Fitting an antibody to the charged helices of FliJ

The site on the flagellar protein FliJ from Clostridium posed a chemical problem: its helices mixed acids, bases and amides with scattered hydrophobic side chains. An antibody Fv had to cover the greasy patches without stranding charges away from water. All structures and binding outcomes here came from computation, not measurement.

Target: MGQTYKFKLQRLLDLREKEEDGKKIVFMEALREKNRVEEELKSLEDSFQRYSTVNNNMSVTERKIQHHYLNLLNSTIDITQEKLKTDEERVTLTRKELVTAQVNKKIVGILKDKDQAAFIKEENRIEQIQNDEFALYGFIRECGRR

Starting Fv: VH: QVQLQESGPGLVAPSQSLSITCTVSGFFLKSRKINWVRQPPGKGLEWLGMINQEGTTAYNSALKSRLSISKDNSKSQVFLKMNSLHTDDTARYYCARSNTSGMNYWGQGTTVTVSS VL: DIVLTQSPASLSASVGETVTITCRASGNIENELAWYQQKQGKSPQLLVYYADVLKDGVPSRFSGSGSGTQYSLKINSLQPDDFGSYYCQHVDDITTFGGGTKLEIK

Co-folded model of the target and the binder:
Amino acid sequence: MGQTYKFKLQRLLDLREKEEDGKKIVFMEALREKNRVEEELKSLEDSFQRYSTVNNNMSVTERKIQHHYLNLLNSTIDITQEKLKTDEERVTLTRKELVTAQVNKKIVGILKDKDQAAFIKEENRIEQIQNDEFALYGFIRECGRR
Amino acid sequence: QVQLQESGPGLVAPSQSLSITCTVSGFFLKSRKINWVRQPPGKGLEWLGMINQEGTTAYNSALKSRLSISKDNSKSQVFLKMNSLHTDDTARYYCARSNTSGMNYWGQGTTVTVSS
Amino acid sequence: DIVLTQSPASLSASVGETVTITCRASGNIENELAWYQQKQGKSPQLLVYYADVLKDGVPSRFSGSGSGTQYSLKINSLQPDDFGSYYCQHVDDITTFGGGTKLEIK
């Protein structure tokens, strides 16, 4: 006495899942780019620290070359820092879009849960009515035989 | 190698002021956000405040009137000042570097005891 | 301001067991949630961020989940090194921590 449950909005639920998956991919790509730029910034900062040491044996020409290189590193660090800031903003934006897609999917999922529960409850009600009818028919037959 | 190290007074009398210095290495302060967090003995973590790349600060609302955070980018130092100490301010004090993901680098912490 | 309520406050478990720690927010925090582990006498360590993204180097037996106001940290197949305290955090410019969960060996 059972029927297979089918959710009328299953295609919408599947679409919302696909939308969530797409937003997760975009978010993870943004996060990977931010992490890559963070590692680049660390490498530049390490290089700046390493080349900042003044060696007493350095010639005037060598000190000028070091100074020029440190200025280049500092400029590159500043540019990389601005890119990191932009990347962090994109991570925040793509995260919000992913969360929105997750909520949209969850709303339809909740509707499915409620609809499935109502289906099961109705199936149980119908079964009880049928069982009561069988008992009544049995009683009527018994009484009618004399 | 990213490092943060707190240095504080250890023991302070009630009603006095607390000053803790966070010295950082392996990164430039101008490019990162720094937070202060404390932990009383046997209790949980409590965020105190932060200072961002531009020098903008934010504080725990319950403690805001007593807190001041500043930094010196050229010295790679961040400073926490807390006024009007109570014995309840006894805790281990941490500085931590953070980004949008959370606090991914922490100092070892320094213990401050507020006692007569 | 957002209040984070962790449960349980304390938990005893054996090596090899699976445990789940929960964090409930007083309002929707849109998965801006991090989890930290703090071993006895050590500084906290970030484990999970954005509710379900595992930090590089953290063993895959740790996992985060949740949305809206309800979040969980699950630790499969506990190892001796996993015992300590766990904290959730709402990640924001003004931020808060949960009260903590102490995970002890049975």
């Amino acid at each position: 006495m059972g029927q297979t449950y089918k959710f009328k909005l299953q295609r919408l639920l599947d679409l919302r899942e696909k939308e969530e998956d797409g937003k997760k991919i975009v978010f993870m790509e943004a996060l990977r780019e931010k992490n890559r730029v963070e590692e680049e910034l660390k490498s530049l900062e390490d290089s700046f620290q390493r080349y900042s040491t003044v060696n007493n044996n350095m010639s005037v020409t060598e000190r000028k070359i070091q100074h020029h290189y440190l200025n280049l590193l500092n400029s590159t660090i500043d540019i990389t820092q601005e890119k990191l800031k932009t990347d962090e903003e994109r991570v925040t934006l793509t995260r919000k879009e992913l969360v929105t897609a997750q909520v949209n999917k969850k709303i339809v999922g909740i509707l499915k849960d409620k609809d499935q529960a109502a289906f099961i409850k109705e199936e149980n009600r119908i079964e009880q009515i049928q069982n009561d009818e069988f008992a009544l028919y049995g009683f009527i037959r018994e009484c009618g035989r004399r | 190698q990213v490092q943060l190290q707190e240095s504080g007074p250890g023991l302070v009398a009630p009603s006095q002021s607390l000053s803790i210095t966070c010295t950082v290495s392996g990164f430039f302060l101008k490019s990162r956000k720094i937070n202060w967090v404390r932990q009383p003995p046997g209790k949980g973590l409590e965020w105190l405040g932060m200072i961002n790349q531009e020098g903008t600060t934010a504080y725990n609302s319950a403690l805001k009137s007593r807190l001041s955070i500043s930094k010196d980018n050229s010295k790679s130092q961040v400073f926490l000042k807390m006024n009007s100490l109570h014995t309840d301010d006894t805790a281990r004090y941490y500085c931590a570097r953070s980004n949008t993901s959370g606090m991914n680098y922490w100092g070892q912490g320094t213990t401050v005891t507020v006692s007569s | 301001d957002i209040v984070l309520t962790q449960s349980p406050a304390s938990l005893s478990a054996s090596v090899g067991e699976t445990v789940t720690i929960t964090c409930r927010a007083s309002g929707n925090i849109e998965n801006e949630l991090a989890w930290y582990q703090q071993k006895q006498g050590k500084s906290p360590q970030l484990l999970v961020y954005y509710a379900d993204v595992l930090k590089d180097g953290v063993p895959s037996r740790f996992s985060g989940s949740g949305s809206g106001t309800q979040y969980s940290l699950k630790i499969n197949s506990l190892q001796p090194d996993d015992f300590g305290s766990y904290y959730c955090q709402h990640v924001d410019d003004i931020t808060t921590f949960g009260g903590g969960t102490k995970l002890e060996i049975k």

Numbering runs sequentially along each chain, and antibody residues are labelled heavy or light. The starting Fv served as the current lead until a variant displaced it.

The first step combined heavy F28Q and light E30I. Heavy F28 had packed against target F48 and I77, its backbone hydrogen-bonding to E45, while light E30 touched target V99. The model suggested that the pair lowered affinity. No reliable pose emerged, perhaps because glutamine suited the hydrophobic patch poorly.

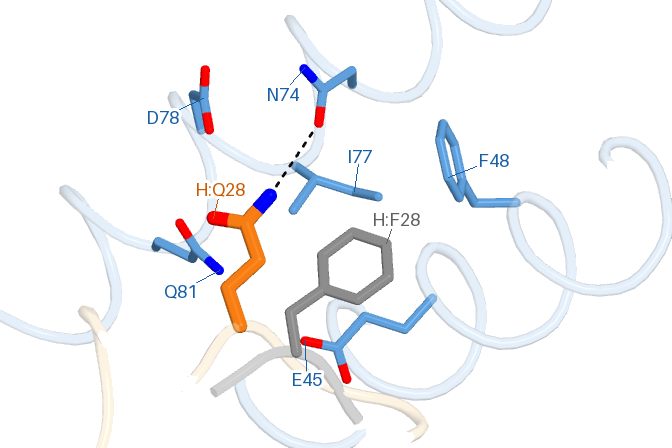
Heavy F28Q near target F48 and I77, with the old side chain gray, the new one orange and target residues blue. These views use one predicted model apiece and draw its polar contacts as dashes; the description keeps to bonds found in a majority of the models.

Next came heavy R32N, heavy S101D and light E32H. Heavy R32 had lain against target L41 and formed a salt bridge with E45; the other two grazed target K34 and R95, respectively. The predicted verdict was a loss. The complex could not be placed confidently, possibly for want of the arginine's charge and reach.

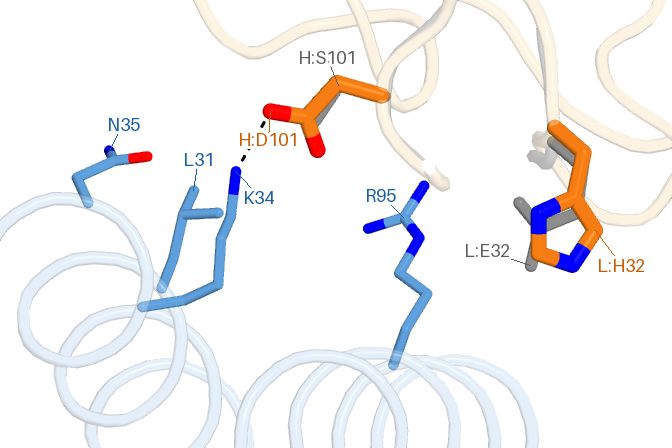
Heavy S101D and light E32H near target K34 and R95.

Heavy F28L and S31K altered the residues resting on target F48 and I77, and on Q81. With both introduced into the current lead, predicted binding declined. No dependable pose remained to show which mutation mattered.

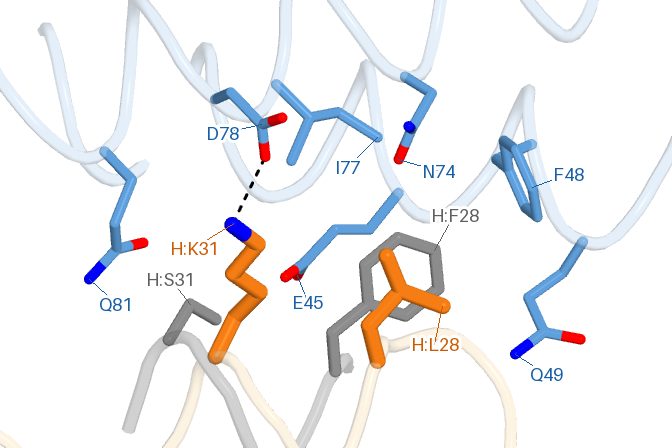
Heavy F28L and S31K near target F48, I77 and Q81.

Heavy R32N, heavy S101K and light E30W changed the residues facing target E45, K34 and V99. Carrying them, the binder was expected to attach less firmly. Its placement was uncertain, and removal of the E45 salt bridge was again a suspect.

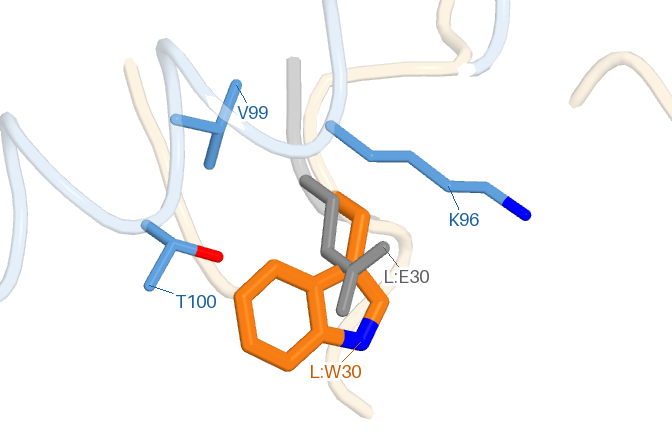
Light E30W near target K96 and V99.

The following step joined heavy S31H, heavy Q53E and light Y49L. Heavy S31 had packed on target Q81, which heavy Q53 skimmed, and light Y49 on target L31. Against the current lead, the variant won by a wide margin on predicted affinity and replaced it. Histidine and leucine kept the packing, while glutamate found no steady partner. Heavy R32 gained a hydrogen bond to target Q81, and the heavy Q1 backbone bonded to target D46 and Q49. Heavy K30 released target N74 and D78, and heavy F28 lost its backbone bond. The benefit may have come from this reseating of the heavy chain.

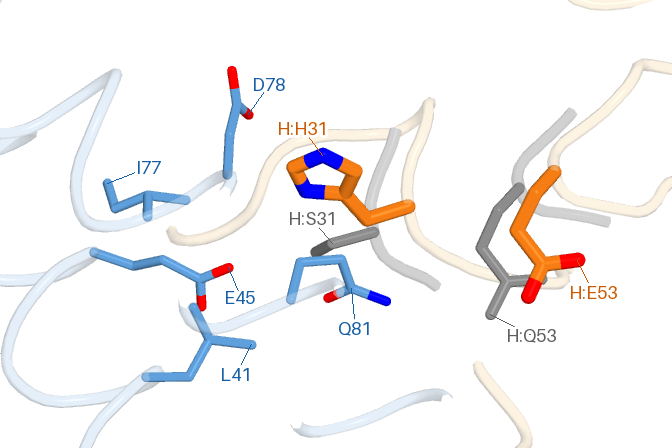
Heavy S31H and Q53E near target D78 and Q81.

Heavy H31Y and N99T replaced the histidine on target Q81 and an asparagine hydrogen-bonded to target E38. The model put affinity far lower than before. Tyrosine kept the packing and bonded to target D78, but threonine only brushed E38 and E88. Links from heavy Q1 to target Q49 and light D52 to target K24 also vanished, plausibly helping to outweigh the new bond.

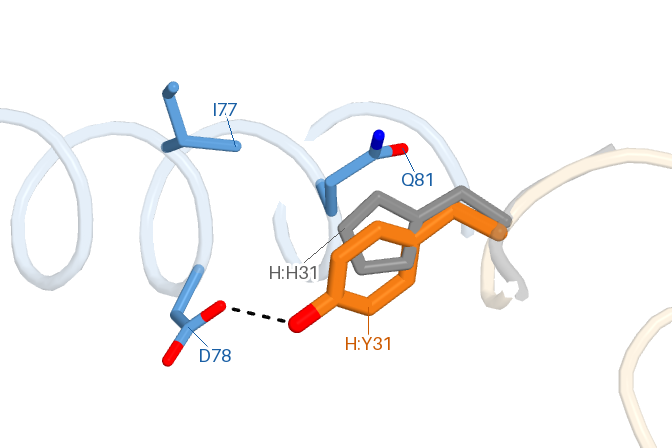
Heavy H31Y near target D78 and Q81.

Heavy M103F changed a residue with no steady target contact, and light D52S removed the aspartate paired with target K24. The computed verdict was a gain, making this the current lead. Neither new residue held the target, but light E30 formed a salt bridge with target R95 and light N31 a hydrogen bond with target Q102. The effect was probably indirect.

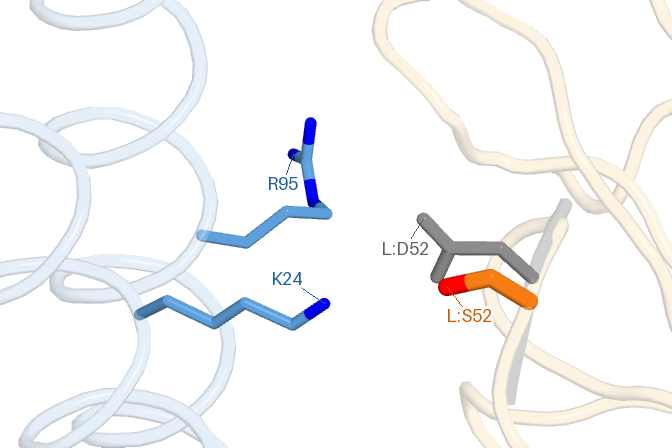
Light D52S near target K24 and R95.

Heavy N99K, heavy S101D and light E30K came next. The old residues had, respectively, bonded to target E38, grazed K34, and engaged R95 and V99. With these introduced, modelled binding declined. Heavy K99 and D101 made salt bridges to target E88 and K34, but the aspartate sat near the like-charged E38. Salt bridges to target R95 and E45 disappeared, as did light L49's packing on target L31. The new charge pairs apparently did not repay those costs.

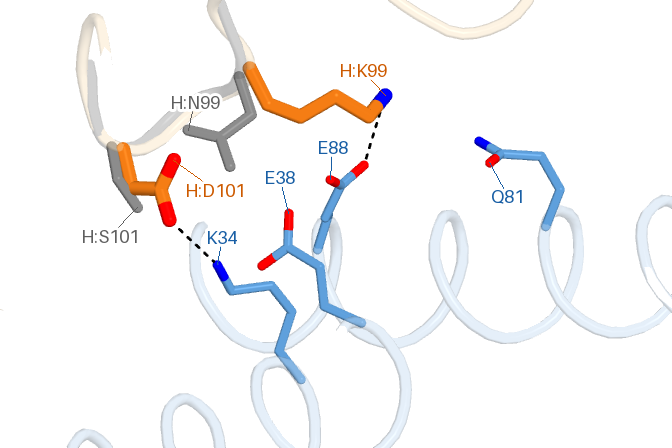
Heavy N99K and S101D near target K34, E38 and E88.

Heavy Y105H, light N31R and light E32Y replaced a faint touch on target K42, the hydrogen bond to Q102, and a glutamate that packed and paired with R95. This binder was predicted to attach far less firmly. No trustworthy pose resulted; swapping an acid away and adding arginine near target R95 may have been unfavorable.

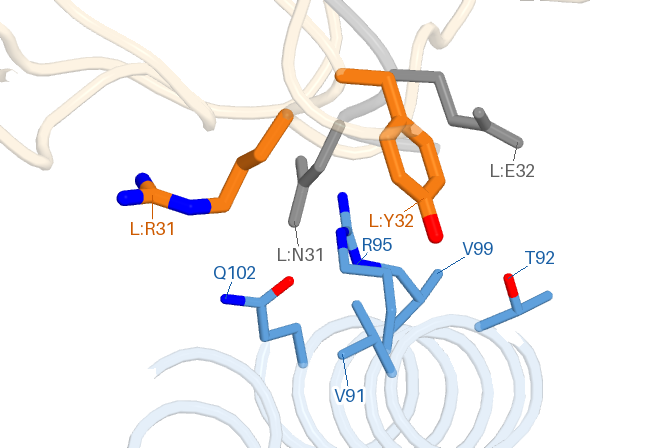
Light E32Y and N31R near target R95 and Q102.

Another step combined heavy T100N, light E32L and light L49Y. The outgoing residues had brushed target E88, paired with R95 and packed on L31, respectively. The variant beat the current lead on predicted affinity and took its place. Asparagine only grazed target E88 and T92. Leucine gave up the salt bridge but still packed on R95, whose long stem can accept nonpolar contact. The restored tyrosine covered target L31 and hydrogen-bonded to N35, a plausible contribution, though no mutation was isolated.

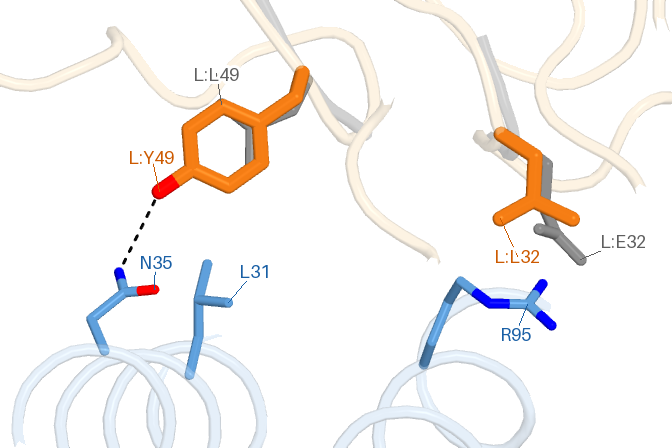
Light L49Y and E32L near target L31, N35 and R95.

Light L32Y and Y49S then altered those contacts with target R95, L31 and N35. The model suggested much lower affinity. The Fv adopted a different pose, with tyrosine barely reaching target Y5 and Q116, and serine I120. Serine was probably too small to cover L31, and tyrosine may have fitted poorly against R95.

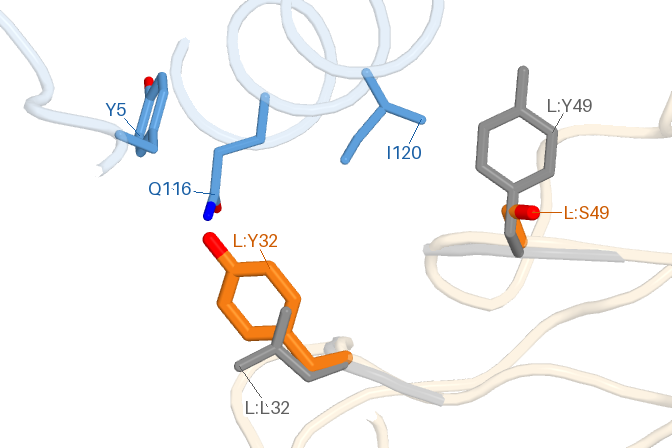
Light Y49S and L32Y near target Y5, Q116 and I120, with the old binder laid onto the new pose.

Heavy R32Q and light Y49F changed the arginine holding target E45 and Q81 and the tyrosine holding L31 and N35. The predicted verdict was a large loss, with no convincing pose. Glutamine lacks the charge and phenylalanine the hydroxyl, so either polar link could have mattered.

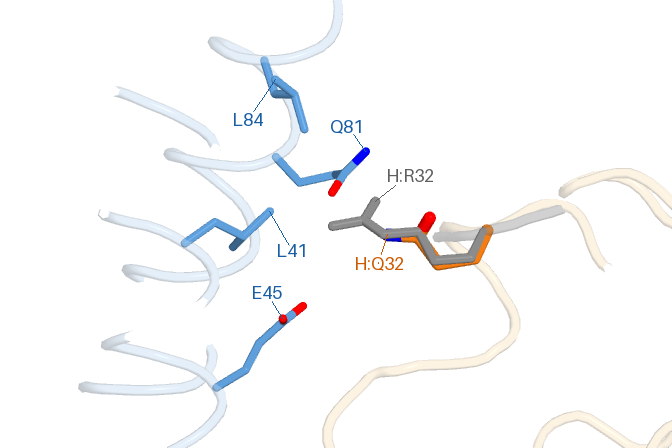
Heavy R32Q near target E45 and Q81, with the variant laid onto the earlier design's pose.

Heavy F28T, heavy R32Y and light L32Y replaced the partners of target F48 and I77, of E45 and Q81, and of R95. Once they entered the current lead, computed binding fell steeply. The pose was unresolved, perhaps because hydrophobic packing and charge pairing were disturbed together.

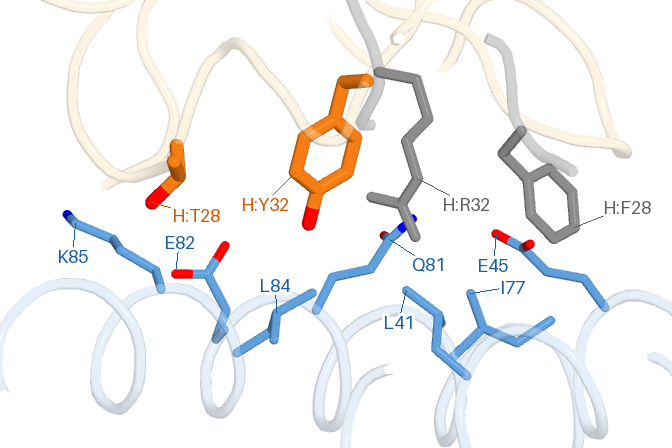
Heavy R32Y and F28T near target E45, I77 and Q81.

Heavy H31S and light L32E restored starting residues where histidine had packed on target Q81 and leucine on R95. The binder was expected to hold far less firmly. Serine hydrogen-bonded to Q81 and glutamate regained its salt bridge, yet heavy R32 lost its bond to target Q81 and heavy Q1 its bond to target Q49. Histidine may have supported that wider network.

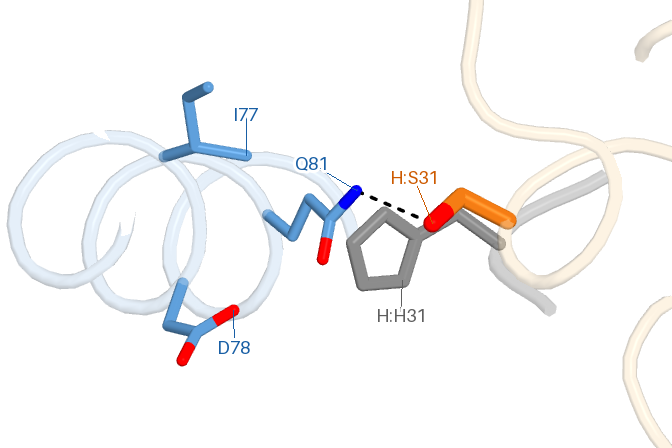
Heavy H31S near target I77, D78 and Q81.

Heavy G26N, F27Y and F28L rewrote a stretch that skimmed target E45 and Q49 and packed on F48 and I77. Against the current lead, the variant lost heavily on predicted affinity. It had no reliable pose, leaving altered loop shape and poorer packing as possible causes.

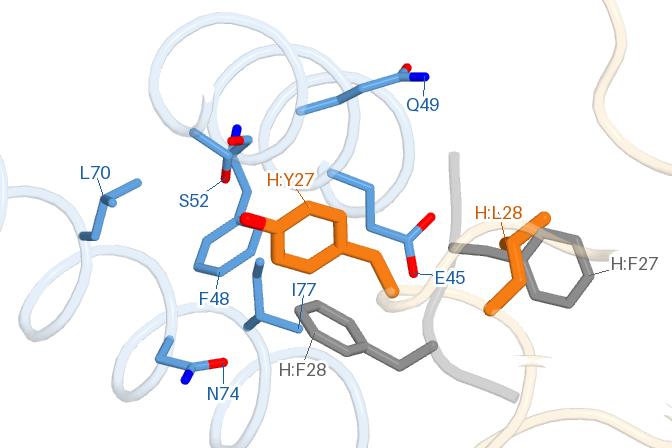
Heavy F28L and F27Y near target E45, F48 and I77, with the variant laid onto the earlier design's pose.

Heavy F28L, heavy N100S and light N31R changed the packing on target F48 and I77, a slight contact with E88 and T92, and the bond to Q102. The model placed affinity far lower. Leucine only grazed target E45 and I77, and serine E88. Arginine packed on target L98 and V99 instead of bonding to Q102, and heavy Q1 released target Q49. Leucine seemed unable to fill the aromatic ring's place.

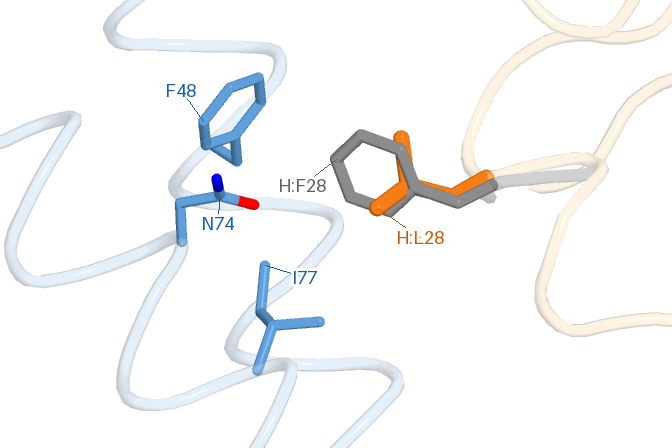
Heavy F28L near target F48, N74 and I77.

The best design was the lead from the tenth step, with a confidently modelled interface and predicted binding far above the start. It carried heavy S31H, Q53E, T100N and M103F, and light E32L and D52S.

Final Fv: VH: QVQLQESGPGLVAPSQSLSITCTVSGFFLKHRKINWVRQPPGKGLEWLGMINEEGTTAYNSALKSRLSISKDNSKSQVFLKMNSLHTDDTARYYCARSNNSGFNYWGQGTTVTVSS VL: DIVLTQSPASLSASVGETVTITCRASGNIENLLAWYQQKQGKSPQLLVYYASVLKDGVPSRFSGSGSGTQYSLKINSLQPDDFGSYYCQHVDDITTFGGGTKLEIK

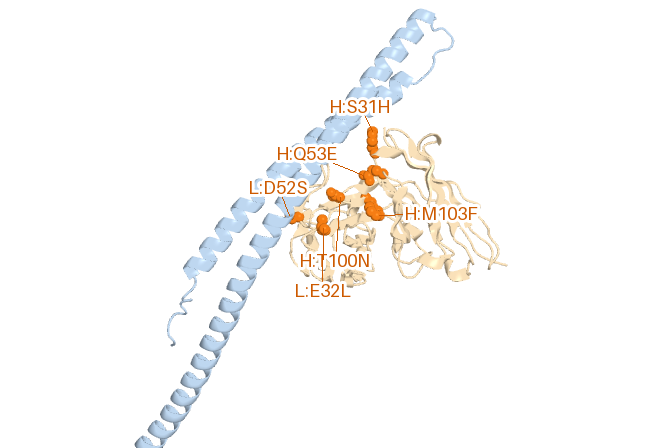
The final complex, with the target pale blue, the binder pale orange and side chains differing from the start as orange spheres.

Mutations always came in groups, so preferences at single positions remain inferences. On the heavy chain, the predictions favored aromatic F28 against target F48 and I77, H31 on Q81, long, positive R32 reaching E45 and Q81, and an amide at 99 for E38. On the light chain, they favored acidic E30 and nonpolar L32 around target R95, N31 for Q102, and Y49 for L31 and N35. Light Y50 and V53, never varied, covered the surface around target F27, M28, L31 and V91.

The predictions argued against shrinking heavy F28, replacing heavy R32, charging heavy position 101, or placing arginine at light 31 or an aromatic ring at light 32. Above all, they favored preserving packing and the existing polar network over collecting extra salt bridges.